A glutamine on a helix of tail completion protein gp17 from Hymenobacter lies where all three binding loops of a nanobody converge. The site around it spreads over helices and neighbouring strands. Every structure and binding outcome described here is a computational estimate, and none has been measured.

The target sequence is: MEPGQLIFARLSQAPSVGGLLQHVRDGQPEVKIYPVQAPEETPRPYLVYQLISRVPDGSALCELDDVVRVQVSMFADTYAEICTLANALRRQLHRYETAGAALELANEFDHPKTAGALCFFRSQDYRVELAPD

The starting nanobody, numbered sequentially along its chain, is: EVQLAESGGGLVEPGGSLRLSCAASGRISSIDSIGWGRQAPGKQRELVATITSDGGIEYVDSVKGRFTISRDNAKNTVYLQMNSLKPEDTAVYYCNAKRIVGGIIARQSWGQGTQVTVSS

Folding the sequences together gives this model.
């Protein structure tokens, strides 16, 4: 199971997250949630998700679950939009469980605006425990 | 391709009720979620209710407790029961279907919409 795809499916189908991120690209309506990097000229707000670590437990026991960190980043024109998205993400992902995975918010932080920064940028790190195959 | 046809809109007094219907046709086996959005004049379109293929149901806060989404799989039809309607619910209501492609793209189809007007 790809933990990013699990997060993508959960968020893109939620009205409180996917409903805020509606977009039309090349005549096709889609949701502005992207792996790793958004396409150029994507209007804000949008989300990016990215695997930041996966620690395979290759011990001889073979009984341990993978521990994965996936970062979900929010880009928006206003801080109020960031707060709205961050609350919605937490509601959808924190302590979310499926048969194959369990998610927990592990960290959240604002990125400082640097000179020339055009938007607000916040990240949430989710620890994802995956059931072994 | 999925085609979506809405019906059931109309004029209703505050506190009244309406039931919207959305008939889905075409490649309906590929739908991962179906739901309802709305667009008030001068505002952006927002999703308000969604039902996933595994039966998960979600609403935005502004309609929780007043709106109920349901589906009839035999008729490939999704309903939105709207109770306790308020003037701020006035909008064109659209049926929405999402397909997740390759696990990383959420493609959407929208219907043509049905007008709901809540006024005294």
């Amino acid at each position: 199971m790809e933990p990013g795809q699990l997060i993508f499916a959960r968020l893109s189908q939620a009205p409180s997250v996917g409903g805020l991120l509606q977009h039309v690209r090349d005549g096709q309506p889609e949701v502005k949630i992207y792996p790793v990097q958004a396409p150029e000229e994507t209007p804000r707000p949008y989300l990016v998700y990215q695997l930041i670590s996966r620690v395979p437990d290759g011990s001889a026991l073979c009984e341990l679950d993978d521990v994965v960190r996936v970062q979900v980043s929010m880009f928006a024109d206003t801080y109020a939009e960031i707060c709205t998205l961050a609350n919605a993400l937490r509601r959808q992902l924190h302590r979310y469980e499926t048969a194959g995975a369990a998610l927990e918010l592990a960290n959240e932080f604002d990125h400082p605006k640097t000179a020339g920064a055009l938007c607000f940028f916040r990240s949430q790190d989710y620890r994802v425990e995956l059931a072994p195959d | 391709e999925v085609q979506l046809a809405e019906s059931g809109g109309g004029l209703v007094e505050p506190g009244g009720s309406l039931r919207l219907s959305c008939a889905a046709s075409g490649r309906i086996s590929s739908i991962d979620s179906i739901g309802w959005g709305r667009q008030a004049p001068g505002k952006q379109r927002e999703l308000v209710a969604t039902i996933t293929s595994d039966g998960g149901i979600e609403y935005v806060d502004s309609v929780k407790g007043r709106f109920t989404i349901s589906r009839d799989n035999a008729k490939n039809t999704v309903y939105l029961q709207m109770n306790s309607l308020k003037p701020e619910d006035t909008a064109v209501y659209y049926c929405n279907a999402k397909r997740i492609v390759g696990g990383i793209i959420a493609r959407q189809s929208w219907g043509q919409g049905t007008q709901v007007t809540v006024s005294s």

That glutamine is the target's Q13. The binder's CDR1 and CDR2 lie near it and P15, while CDR3 stretches from F8 to the strand carrying P29, E30 and V31.

The first trial changes K to I at position 98, in CDR3, and predicted affinity rises. The lysine rests against the target's S12 without a salt bridge, whereas isoleucine leans on Q13. Removing an unpaired charge from the interface may be the benefit. Although the binder's Q108 loses its packing against the target's P29, this becomes the running best.

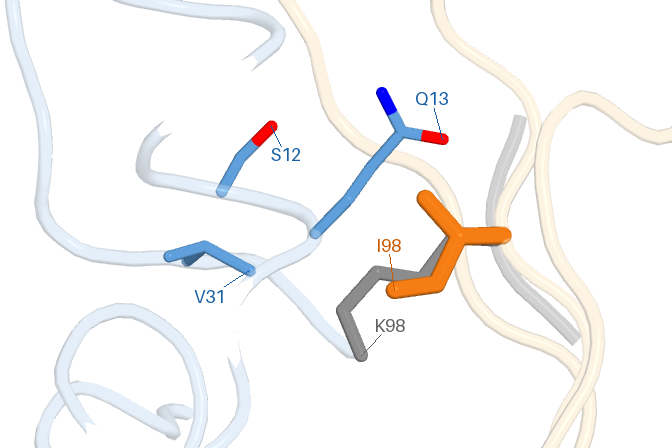
K to I at position 98 beside the target's S12, Q13 and V31, with the old side chain gray, the new one orange and target residues blue. The close-ups each come from a single predicted structure, whose polar contacts are dashed; the discussion ignores those that don't recur across predictions.

With I to S at position 98 and R to S at position 107, both in CDR3, computed binding goes down sharply. No reliable complex emerges. Serine probably cannot cover the target's Q13 as I98 does, but the loss of R107, here only grazing Q28 and P29, may also count.

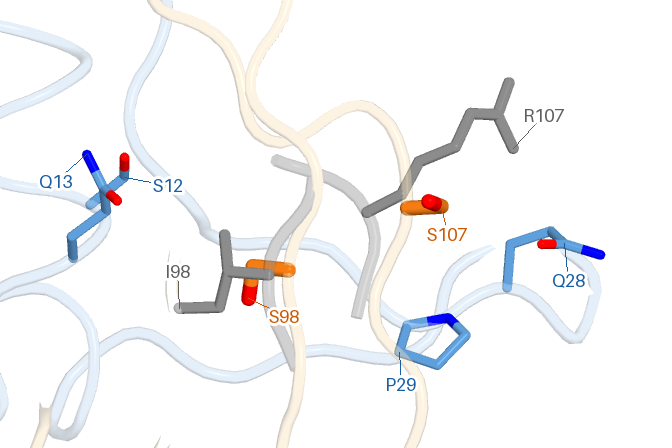
I to S at position 98 and R to S at position 107, overlaid on the earlier pose near the target's S12, Q13, Q28 and P29.

Changing G to L at position 103 and I to L at position 105 makes predicted affinity fall steeply, leaving the binder's placement uncertain. Both original CDR3 residues only brush the target, near F8. Glycine permits backbone turns that leucine resists, so loop shape may be at stake.

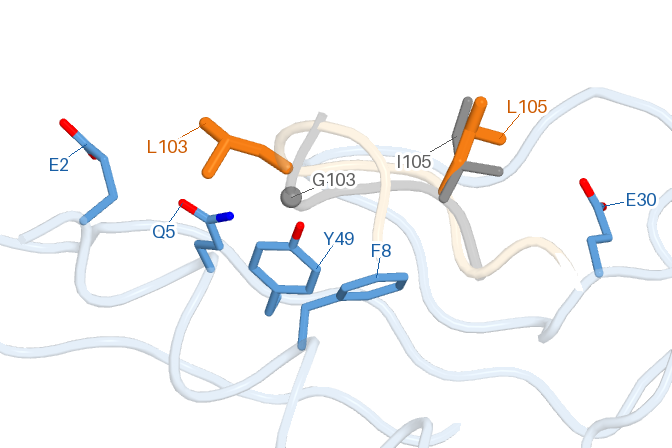
G to L at position 103 and I to L at position 105, near the target's Q5, F8, E30 and Y49.

The next trial pairs D to K at position 32, in CDR1, with G to L at position 103. Computed binding goes far down, again without a dependable pose. D32 scarcely reaches the target's Q13. The recurring leucine is a suspect, though the charge reversal could contribute.

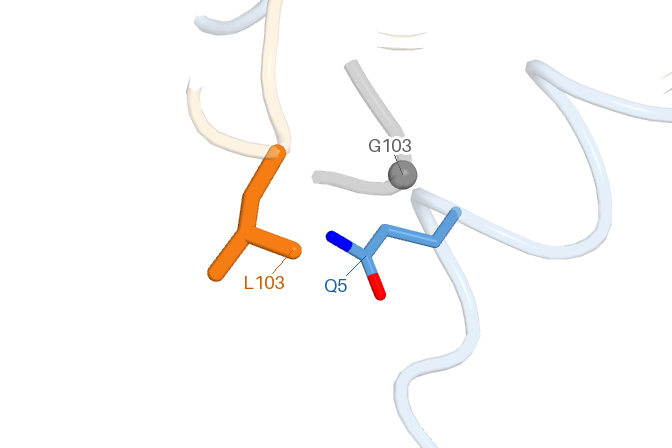
G to L at position 103, beside the target's Q5.

For T to N at position 52, in CDR2, predicted affinity falls. Both side chains merely skim the target's Q13, so the contacts do not explain the loss.

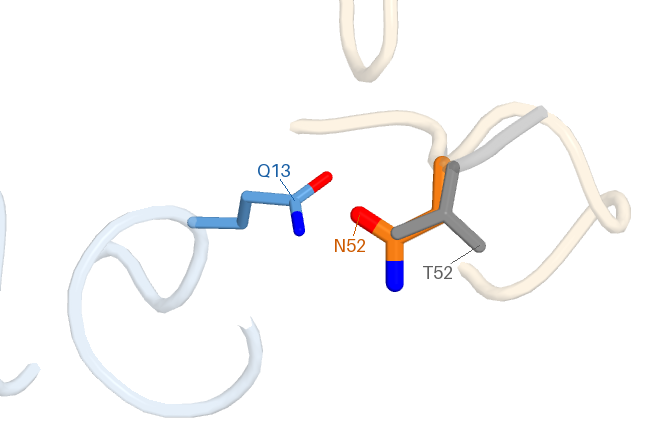
T to N at position 52, beside the target's Q13.

A lone edit of I to A at position 100, in CDR3, sends computed binding sharply down. Isoleucine lies against the target's F8, and with alanine the complex cannot be modelled convincingly. A methyl group is probably too small to cover this aromatic patch.

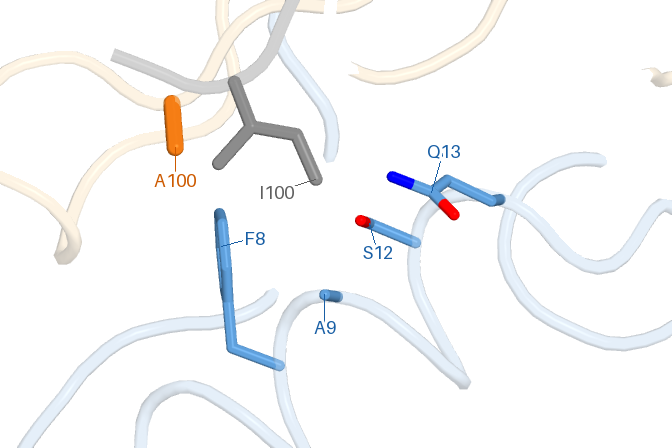
I to A at position 100, among the target's F8, A9, S12 and Q13.

Under S to H at position 33, in CDR1, and Q to Y at position 108, in CDR3, predicted affinity falls a long way. The original residues hydrogen-bond to the target's Q13 and Q22, respectively. The variant finds no clear placement, and either ring could be too bulky for these polar contacts.

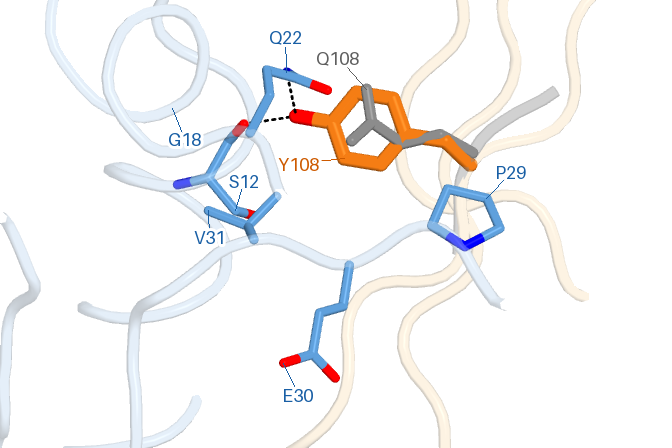
Q to Y at position 108, near the target's Q22, P29, E30 and V31.

The combination of T to N at position 50, in CDR2, and Q to I at position 108 makes predicted affinity rise greatly. N50 keeps threonine's hydrogen bond to the target's Q13 backbone and its contact with P15. I108 gives up the bond to Q22, but nestles against P29 and V31 and forms a backbone hydrogen bond with P29.

Elsewhere, the binder's A106 pairs its backbone with V31, R107 settles against E30, and framework R45 makes a backbone hydrogen bond to Q22. Isoleucine favors extended backbones and may help CDR3 align with the target's strand, though neither edit is tested alone. Both enter the running best.

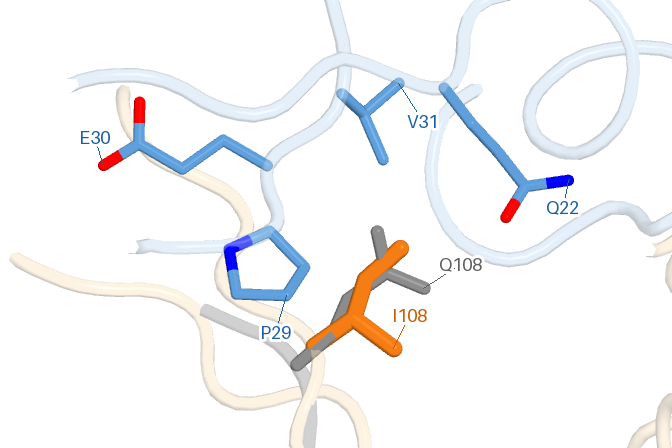
Q to I at position 108, facing the target's Q22, P29, E30 and V31.

After I to V at position 105 and R to H at position 107, computed binding goes down heavily and the pose becomes unreliable. In the running best both original residues contact the target's E30, with R107 forming a salt bridge and also lying along Q28. Shorter, mostly uncharged histidine is unlikely to preserve that bridge, and valine also has less reach.

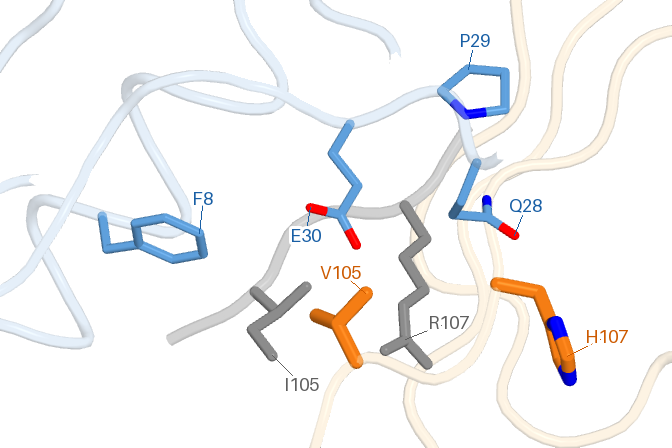
I to V at position 105 and R to H at position 107, overlaid on the earlier pose near the target's F8, Q28 and E30.

Introducing E to F at position 58, in CDR2, and R to Y at position 107 brings a large fall in predicted affinity. The edits remove the binder's charged partners for the target's R10 and E30, and no trustworthy complex remains. Either could be responsible.

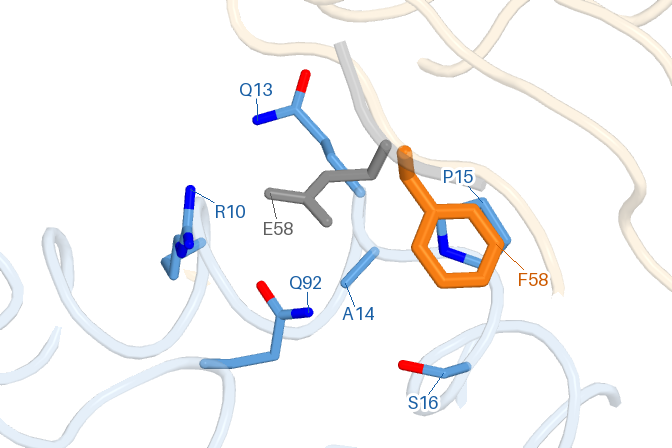
E to F at position 58, overlaid on the earlier pose near the target's R10, P15 and Q92.

Next come R to W at position 107 and I to M at position 108, and computed binding goes steeply down. The binder has no well-defined position. Tryptophan offers the target's E30 no charge, and flexible methionine may sit less firmly than isoleucine against P29 and V31.

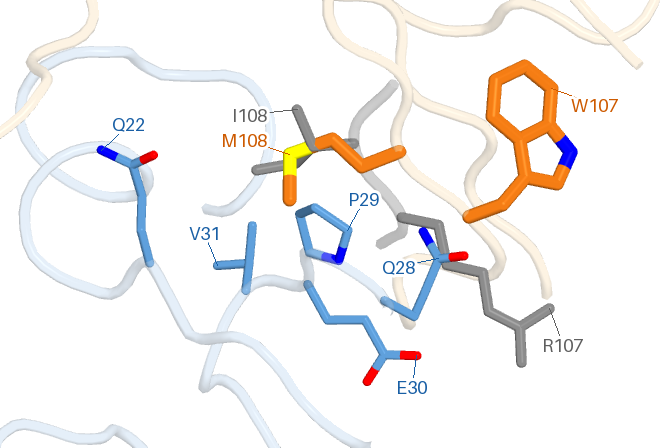
R to W at position 107 and I to M at position 108, overlaid on the earlier pose along the target's Q28, P29, E30 and V31.

By itself, R to F at position 107 makes predicted affinity fall sharply, with no credible pose. Here the replacement of arginine is enough to cause the loss. Its long, positive side chain appears to suit the target's Q28 and E30 in a way that a neutral ring cannot.

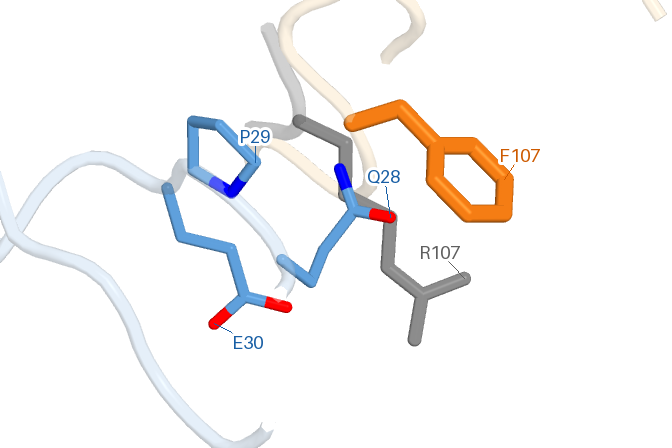
R to F at position 107, overlaid on the earlier pose near the target's Q28, P29 and E30.

With D to N at position 32 and I to F at position 100, computed binding goes up. Position 32 stays at the fringe of the target's Q13, while F100 meets F8, A9 and Q13, as isoleucine does. The broader ring may cover them better, although the edits are not separated.

The binder's L47, I105 and I108 also gain contacts with the target's G18, Y34 and E30, respectively. R107 lies less closely against E30 but retains its salt bridge. This design becomes the running best.

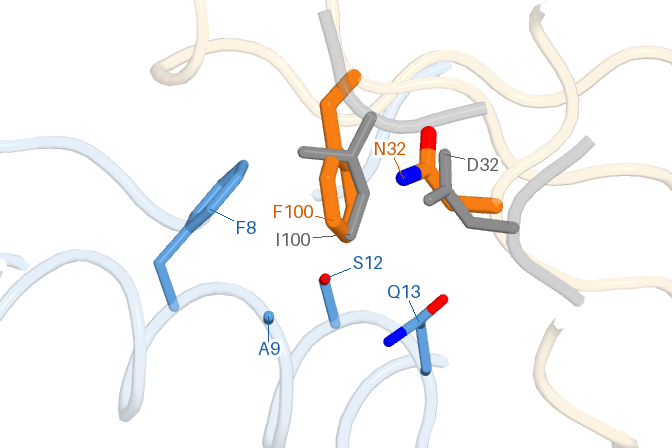
D to N at position 32 and I to F at position 100, with the target's F8, A9, S12 and Q13.

Shortening E to D at position 58 leaves predicted affinity essentially level. Aspartate loses the salt bridge to the target's R10, keeps touching P15 and hydrogen-bonds to Q92, while the binder's R107 gains a hydrogen bond to Q28. The bridge to R10 therefore seems replaceable. The running best keeps glutamate.

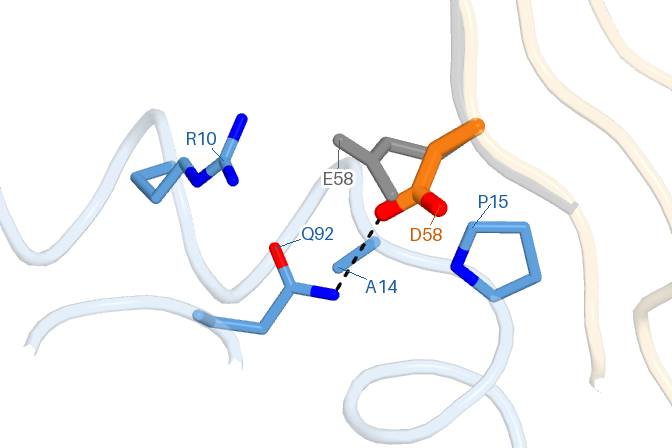
E to D at position 58, among the target's R10, P15 and Q92.

When N to E at position 32 accompanies G to H at position 103, computed binding goes down. Position 32 remains peripheral. Histidine rests on the target's Q5 in place of glycine's backbone hydrogen bond, and contacts with G18 and Y34 disappear. As with leucine, a side chain here may disturb the loop, though the added charge at position 32 could also matter.

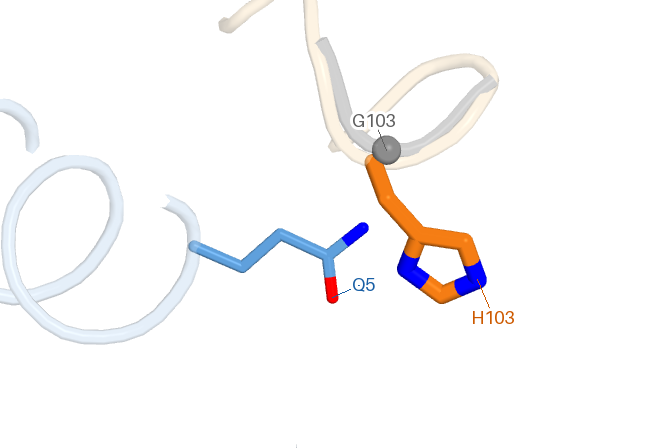
G to H at position 103, beside the target's Q5.

For T to A at position 52 with E to F at position 58, predicted affinity falls markedly. Alanine mostly loses threonine's contact with the target's Q13. Phenylalanine spreads across R10, Q13, A14 and P15 but forms no salt bridge, and the binder's N50 and V60 lose touch with P15, as L47 does with G18. The ring may gain its contacts by displacing its neighbours.

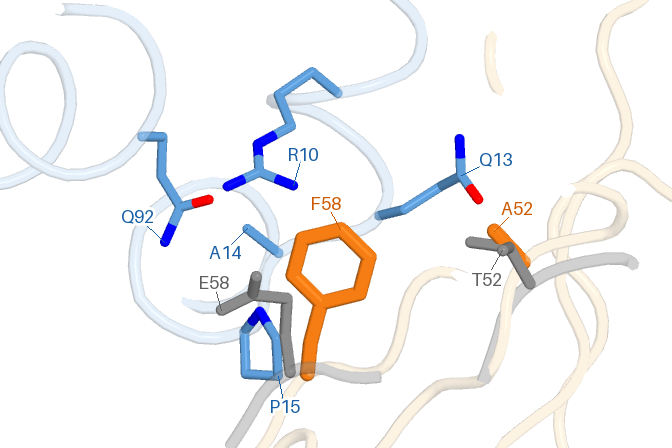
T to A at position 52 and E to F at position 58, near the target's R10, Q13, A14 and P15.

The single edit N to F at position 50 drives computed binding far down, and the predicted arrangement is doubtful. Phenylalanine cannot supply asparagine's hydrogen bond to the target's Q13 backbone, and it probably crowds P15.

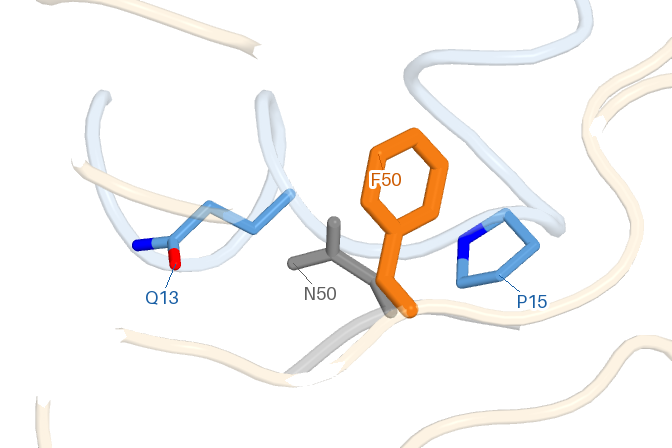
N to F at position 50, beside the target's Q13 and P15.

Combining N to T at position 50 with I to Y at position 104, in CDR3, leaves computed binding about the same. Threonine preserves the hydrogen bond to the target's Q13 backbone, and tyrosine rests on P35 as isoleucine does, though the binder's I105 loses Y34. Threonine's apparent adequacy hints that I108 drives the earlier large gain. Neither edit is kept.

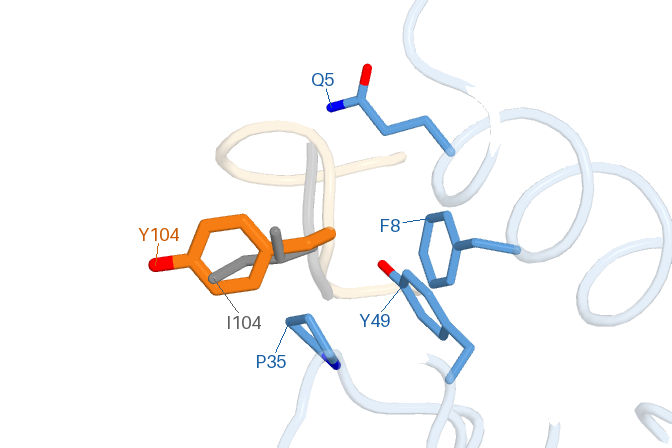
I to Y at position 104, near the target's Q5, F8, P35 and Y49.

The best design overall carries N32, N50, I98, F100 and I108. Its modelled interface is confident, and its predicted affinity is far above that of the start.

Its sequence is: EVQLAESGGGLVEPGGSLRLSCAASGRISSINSIGWGRQAPGKQRELVANITSDGGIEYVDSVKGRFTISRDNAKNTVYLQMNSLKPEDTAVYYCNAIRFVGGIIARISWGQGTQVTVSS

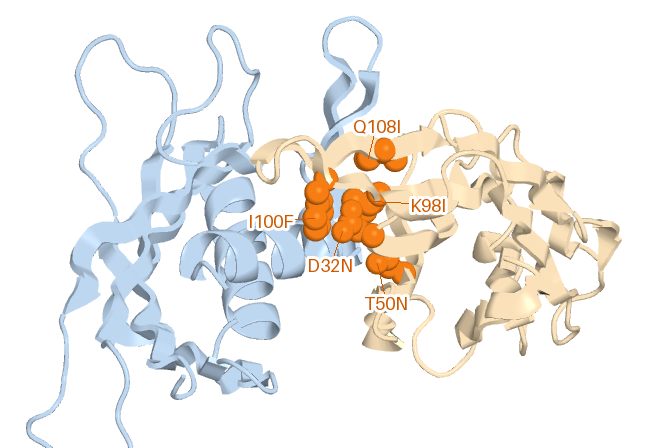
The final complex, with the target pale blue, the binder pale orange and side chains that differ from the start as orange spheres.

Against this target, the predictions favor a CDR3 that covers the helix and pairs with the strand. That means isoleucine at position 98 beside the target's Q13, a large hydrophobe at position 100 over F8 and A9, and isoleucine at position 108 against P29 and V31. The binder's A106 adds backbone pairing, and R107 supplies a positive partner for the target's E30.

Around the target's Q13 and P15, they favor compact polar residues: serine at position 33, asparagine or threonine at 50, threonine at 52 and either acid at 58. Framework L47 and V60 flank this patch, and D61 pairs with the target's R91. The clearest things to avoid are alanine at position 100 and phenylalanine at 50 or 107. On evidence from paired edits only, the predictions also favor keeping glycine at position 103 and avoiding rings at 33, 58 and 108.